User: What surface does this 63-residue minibinder cover on its target, a polyketide cyclase/dehydrase from Moritella viscosa?

Target: MMEIKTEINIGASVKDVWKVFTDLNGHAEWNPFLTEINGSLNVGKAVDITVKLEGRKPEIAKVILKELKHEKEAVFLMNKWPLIKGRHYFRLESTSDNETKFIHGEVFTGLIPFFAGAKLYPLFHSAFESMNLALKNRIE

Starting binder: MKKEKFPIYKNGRLRIIELIEEDGKYKIVVTIFDKKGNVLQRITIEFDDGKIAKEVVKSIIKQ

Here is the predicted structure of the unmutated complex.
Amino acid sequence: MMEIKTEINIGASVKDVWKVFTDLNGHAEWNPFLTEINGSLNVGKAVDITVKLEGRKPEIAKVILKELKHEKEAVFLMNKWPLIKGRHYFRLESTSDNETKFIHGEVFTGLIPFFAGAKLYPLFHSAFESMNLALKNRIE
Amino acid sequence: MKKEKFPIYKNGRLRIIELIEEDGKYKIVVTIFDKKGNVLQRITIEFDDGKIAKEVVKSIIKQ
């Protein structure tokens, strides 16, 4: 098991951050990591996400929206067991009226993270960092 | 608890990488600072295997 958890403070309300984050079509405009998101935010339904990692060609991941708590949390599951499972989560915590802690993480399990995690981990770390900063810059 | 700390600069920003071992678990904490010295981002990585954690620290340092 390998977990990456990132956090960034964004100088905006949870309402404003959530509005930008859940505008799925808008990700193609600002998000360097999830460069296209096709689907809808309906729990139990699939969403197709184009994932871009540095030095690699974009790949489409089909994920299931597992949890959606308005202005608080979204959780997506990717399951290609036994090779890899990913629980990709996004949380918003209000730290003041105009400040949000955006929490962005993923739990990886399976053969790929077990054998190749040290190789793949820096790519996901960089991608999460870049996405978080791009979101902050989009809103602020 | 064992803790190792590695300051680095990348893209004009200070990053502090901490490798923490506690109760057989390994955690990497990366704190990224903005140019004013405030925390910009924090990344926490957890592993079940310390060999992998040390390899990941080396990768982060090298970029």

Advisor: It covers the target's first strand and the neighboring helical surface, roughly Ala118 to Lys136. The binder's fourth strand pairs with that strand through backbone hydrogen bonds, while its helix rests near target Ala118 and Tyr121. All structures and binding outcomes here are predictions, untested by experiment.

User: The first trial makes the binder replacements Ile32→Ala/Leu40→Val/Ile60→Asp. The original residues touch target Glu129, Leu133 and Lys136, and His125, respectively. What happens?

Advisor: Predicted affinity is far lower, and no reliable binding arrangement emerges. Shortening two hydrophobic side chains and charging a third probably removes too much packing.

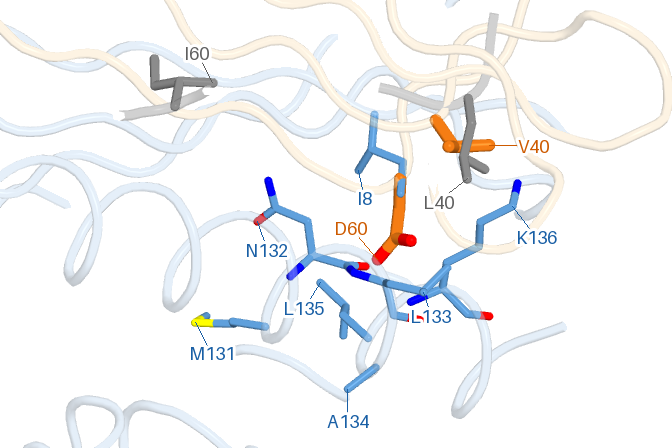
Leu40→Val and Ile60→Asp with target Leu133 and Lys136; close-ups show old side chains in gray, new ones in orange and target residues in blue. In every panel, a dashed line is a polar contact in that particular model; a bond that most other predictions lack is treated as absent in the text.

User: What about Gln41→Tyr/Arg42→His/Ile43→Gln? Gln41 hydrogen-bonds to target Glu129 and Asn132, Arg42 forms a salt bridge with Glu7, and Ile43 touches Thr6 and His125.

Advisor: This is a much poorer predicted binder, with no dependable placement. Disturbing consecutive residues of the pairing strand may cost both polar bonds and packing.

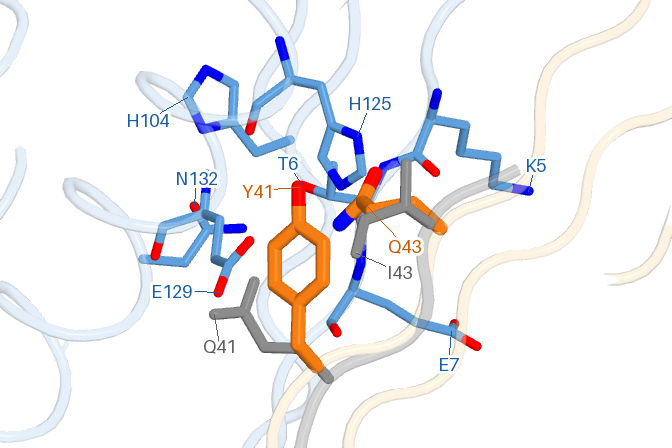
Gln41→Tyr and Ile43→Gln with target Thr6, His125, Glu129 and Asn132.

User: And Leu40→Gln/Thr44→Ala/Ile52→Phe? Leu40 lies against target Leu133, Thr44 pairs with the backbone of Lys5, and Ile52, in the binder's helix, grazes Phe114 and Ala118.

Advisor: The modelled interface deteriorates sharply, leaving the binder's position uncertain. Glutamine may suit Leu133 poorly, and alanine favors strands less than threonine does, but neither is tested alone.

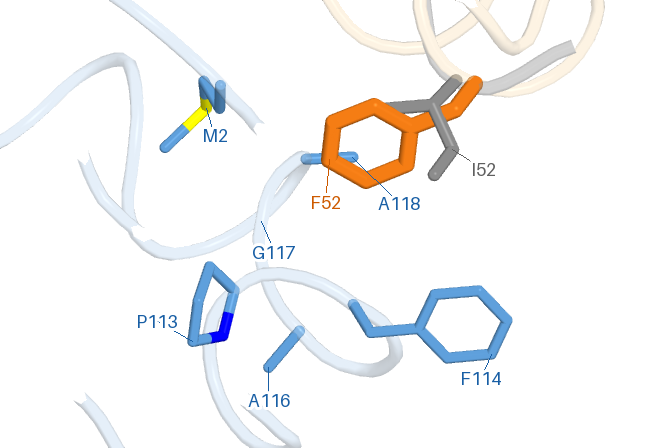
Ile52→Phe with target Phe114 and Ala118.

User: How does Arg15→Gly/Leu40→Phe/Glu55→Asp fare? Arg15 forms a salt bridge with target Glu129, Leu40 covers Leu133 and Lys136, and Glu55 touches Ala118.

Advisor: Predicted affinity is much lower, without a credible docking. Glycine cannot make the salt bridge and may loosen the binder's second strand, though the other replacements could also matter.

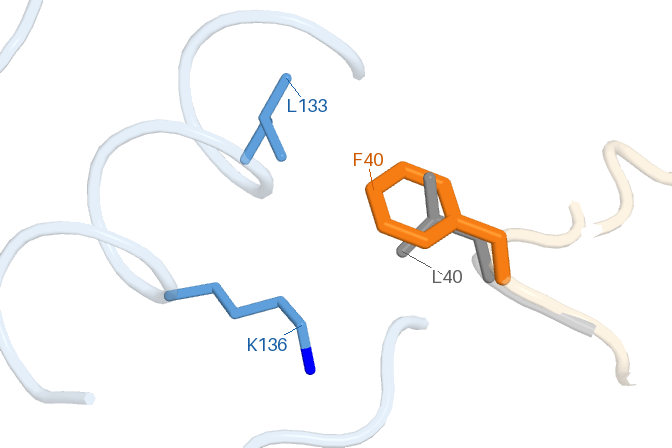
Leu40→Phe with target Leu133 and Lys136.

User: Next comes Gln41→Glu/Phe47→Leu/Val56→Ile. Gln41 bonds to the backbone of target Glu129, Phe47 rests on Met2, and Val56 on Ala118 and Tyr121.

Advisor: The variant is a far poorer predicted binder and finds no settled position. Glutamate lacks glutamine's hydrogen-bond donor and would put a negative charge beside Glu129, a plausible contributor.

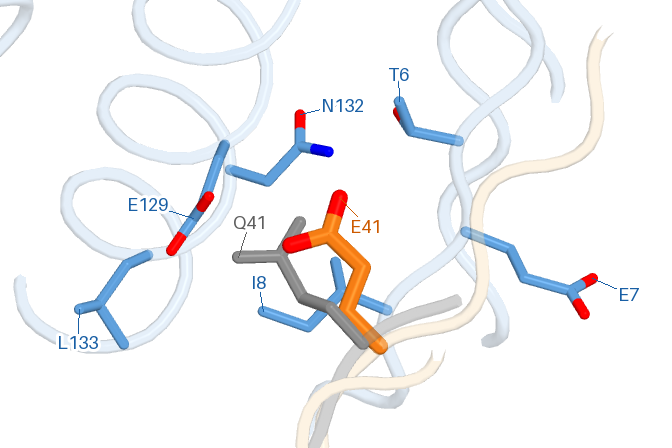
Gln41→Glu with target Ile8, Glu129 and Asn132.

User: What does Ile32→Arg/Ile43→Leu/Thr44→Glu do? Ile32 touches target Glu129, Ile43 meets Thr6 and His125, and Thr44 pairs with Lys5.

Advisor: The modelled interface deteriorates greatly, and no placement is trustworthy. The new charges look complementary to Glu129 and Lys5, but losing three beta-branched residues may weaken the binder's sheet.

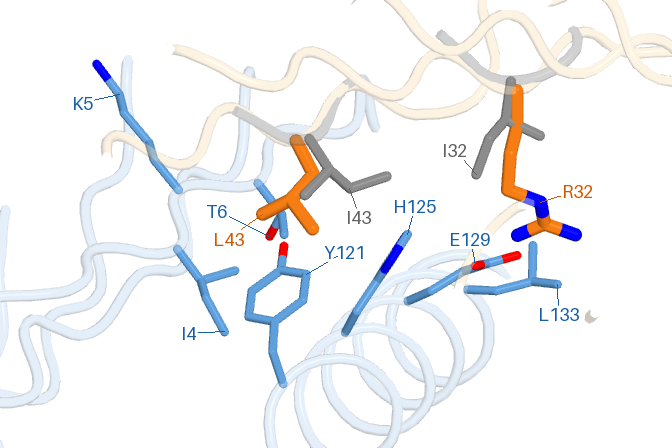
Ile43→Leu and Ile32→Arg with target Thr6, His125 and Glu129.

User: And Ile32→Val/Ile43→Tyr/Ile45→Glu, where the isoleucines touch target Glu129, Thr6 and His125, and Tyr121, respectively?

Advisor: Predicted affinity is far lower, and the binder docks differently. Tyr43 meets target Lys80, Trp81 and Leu83, Glu45 forms a salt bridge with Lys80 but approaches the like-charged Glu59, and Val32 has no consistent partner. Added bulk and charge probably fit the original site badly.

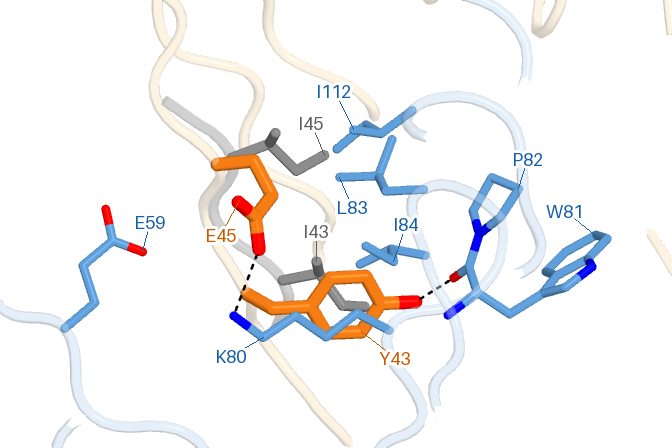
Ile43→Tyr and Ile45→Glu with target Glu59, Lys80, Trp81 and Leu83.

User: What about Gln41→Leu alone? The glutamine lies against target Ile8 and Glu129, hydrogen-bonding to the Glu129 backbone and to Asn132.

Advisor: It is a poorer predicted binder. Leucine keeps the packing but cannot form those hydrogen bonds, which suggests that the amide matters here.

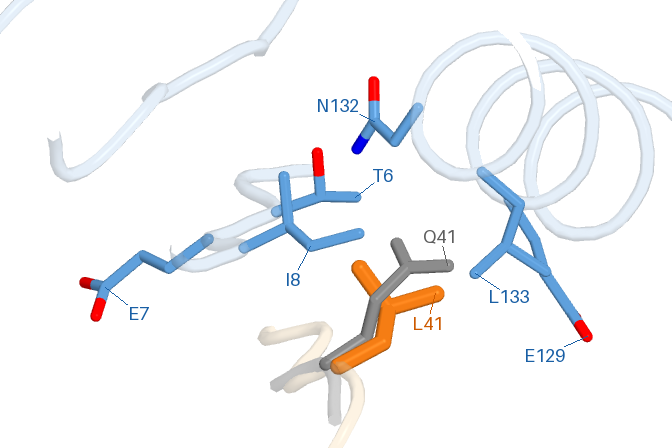
Gln41→Leu with target Ile8, Glu129 and Asn132.

User: How about Ile43→Tyr/Thr44→Asp/Asp48→Met? Ile43 touches target Thr6 and His125, Thr44 pairs with Lys5, and Asp48, in a loop, bonds to the Met1 backbone.

Advisor: The modelled interface deteriorates severely, with no convincing arrangement. Tyrosine may again be too large at position 43, and aspartate generally suits strands poorly.

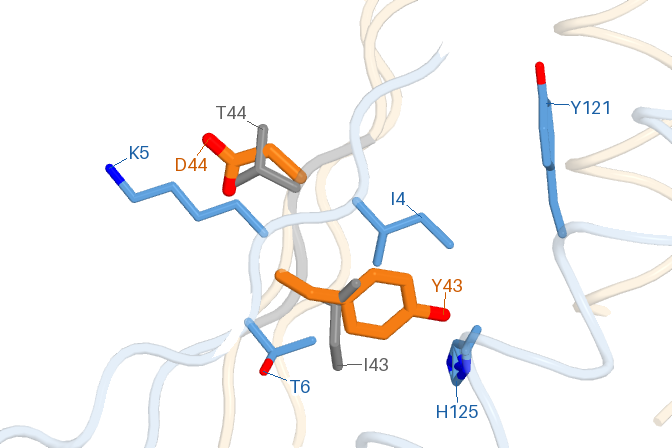
Ile43→Tyr and Thr44→Asp with target Lys5, Thr6 and His125.

User: Then there is Arg15→Ala/Glu46→Asp/Ile60→Leu. Arg15 bridges to target Glu129, Glu46 pairs with the backbone of the like-charged Glu3, and Ile60 touches His125.

Advisor: Predicted affinity is much lower, and the docking is unresolved. Alanine gives up the salt bridge while aspartate keeps a negative charge near Glu3, so either could contribute.

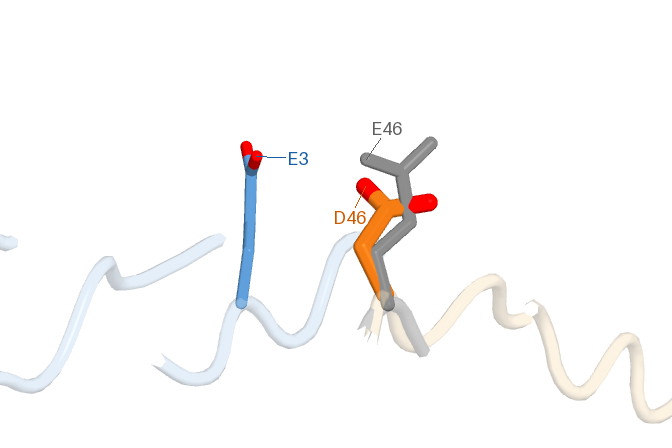
Glu46→Asp with target Glu3.

User: What follows from Glu46→Tyr/Asp48→Lys/Val56→Thr? Glu46 sits by target Glu3, Asp48 bonds to Met1, and Val56 touches Ala118 and Tyr121.

Advisor: This is a far poorer predicted binder, lacking a reliable placement. There are no dependable contacts to explain why, and the replacements cannot be judged separately.

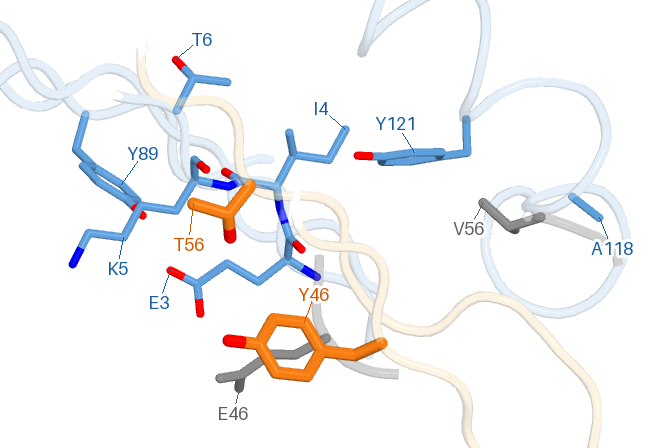
Glu46→Tyr and Val56→Thr with target Glu3, Ala118 and Tyr121.

User: And Ile45→Lys/Phe47→Trp? These hydrophobic strand residues rest on target Tyr121 and Met2, respectively.

Advisor: The modelled interface deteriorates drastically, and the binder has no clear position. Lysine may bury a charge, as glutamate might at the same position, and tryptophan could crowd Met2.

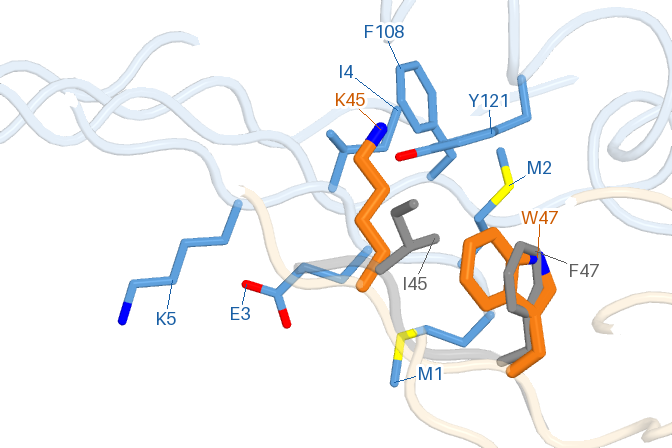
Ile45→Lys and Phe47→Trp with target Met2, Ile4 and Tyr121.

User: What does Glu46→Tyr do by itself? The glutamate pairs backbones with target Glu3, bringing their negative charges close.

Advisor: Predicted affinity is higher, making this the best design so far in place of the starting binder. Tyr46 keeps the pairing, lies against Glu3 and gains a backbone hydrogen bond to target Tyr121, although binder Val30 and Ile60 lose touch with His125. Exchanging repulsion for packing probably helps. The earlier loss with this tyrosine therefore seems to involve its companion replacements.

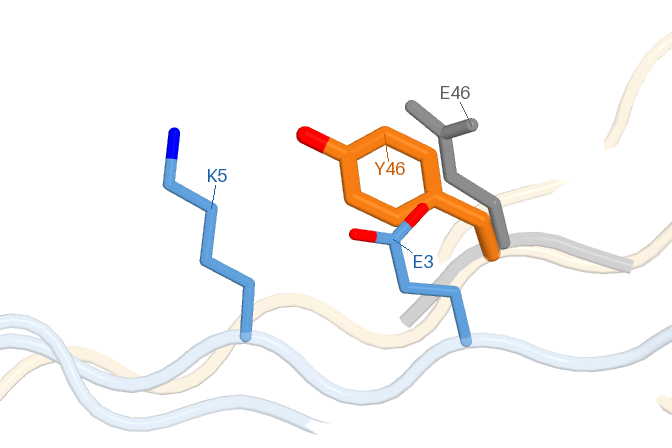
Glu46→Tyr with target Glu3 and Lys5.

User: With Tyr46 kept, what about Val56→Thr/Ser59→Lys in the binder's helix? Val56 touches target Ala118 and Tyr121, while Ser59 only brushes Ala118 and Pro122.

Advisor: The modelled interface improves, and this becomes the best design so far. Thr56 meets target Pro122, while Lys59 lies along Ala118 and Pro122 and hydrogen-bonds to the Ala118 backbone. Binder Ile52 gains contact with Tyr121 as Ile45 loses it, and Ile60 reaches Pro122 and His125. Lysine's longer reach may seat the helix better, but the credit belongs to the pair.

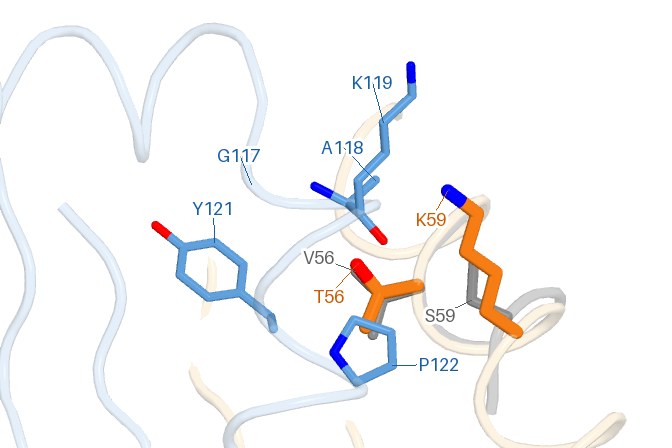
Val56→Thr and Ser59→Lys with target Ala118, Tyr121 and Pro122.

User: How does Gln41→Leu fare on this design? The glutamine touches target Ile8, Glu129 and Asn132, and still hydrogen-bonds to the latter two.

Advisor: Predicted affinity is lower than for the best design so far, so glutamine stays. Leucine touches the same residues without the hydrogen bonds, again suggesting that packing cannot replace them.

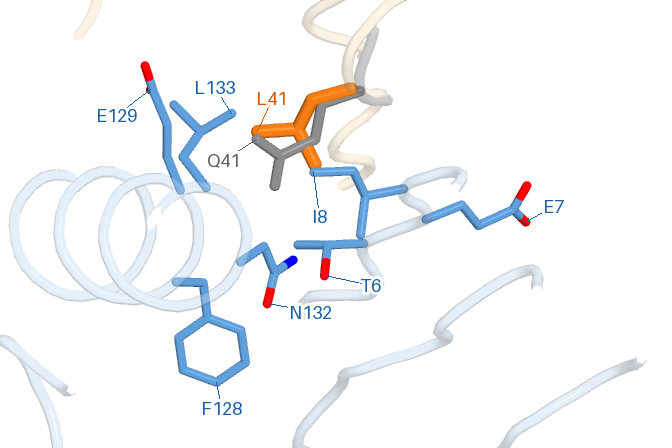
Gln41→Leu with target Ile8, Glu129 and Asn132.

User: What about Arg42→Tyr/Ile43→Ser/Asp48→Gln? Arg42 now only pairs backbones with target Glu7, Ile43 touches Thr6 and His125, and Asp48 touches and hydrogen-bonds to Met1.

Advisor: It is a better predicted binder than the best design so far, and all three replacements are kept. Tyr42 retains the pairing and lies against Glu7. Ser43 still touches Thr6 and hydrogen-bonds to His125, while Gln48 touches Met1 without the hydrogen bond. Binder Ile52 shifts from target Tyr121 to Met2, Ile45 leaves Met2, and Ile60 leaves His125. A small hydroxyl side chain may fit beside His125 better than larger groups, though no replacement is isolated.

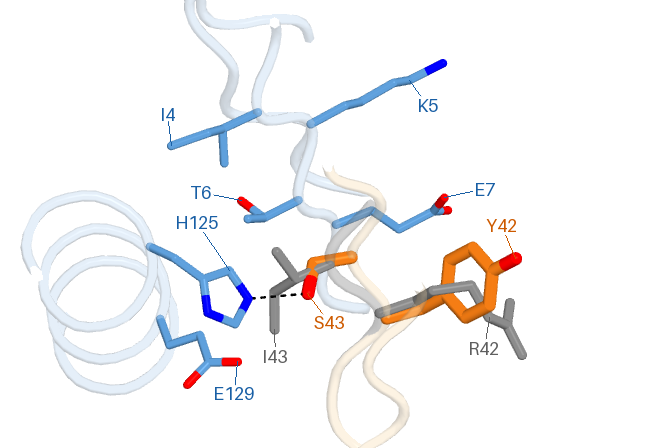
Ile43→Ser and Arg42→Tyr with target Thr6, Glu7 and His125.

User: Which design is best overall?

Advisor: That last one, carrying Arg42→Tyr/Ile43→Ser/Glu46→Tyr/Asp48→Gln/Val56→Thr/Ser59→Lys. Its predicted affinity is far higher than the starting binder's, and its interface is modelled with confidence.

Final binder: MKKEKFPIYKNGRLRIIELIEEDGKYKIVVTIFDKKGNVLQYSTIYFQDGKIAKETVKKIIKQ

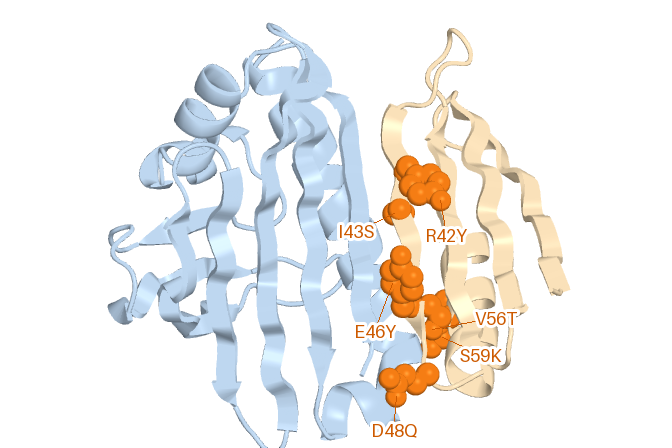
The whole final complex, with the target pale blue, the binder pale orange and the side chains that differ from the start as orange spheres.

User: So what does this target want from a binder?

Advisor: The predictions favor a strand whose positions 42, 44 and 46 pair with the backbones of target Glu7, Lys5 and Glu3. The clearest side-chain preferences, from single replacements, are tyrosine over glutamate at binder position 46 and hydrogen-bonding glutamine over leucine at 41.

Other preferences come from combined replacements. They favor binder Tyr42 against target Glu7, a small polar Ser43 beside His125, Gln48 against Met1, and Thr56 with Lys59 around Pro122 and Ala118. The best design also retains Arg15 opposite target Glu129, and hydrophobic Ile32, Leu40, Ile45 and Phe47 against Glu129, Leu133, Ile4 and Met2, respectively.

The predictions argue against negative charge at binder position 46 and losing the amide at 41. More tentatively, they disfavor charge at 45, a large ring at 43, removing Arg15 and replacing the strand-favoring Thr44.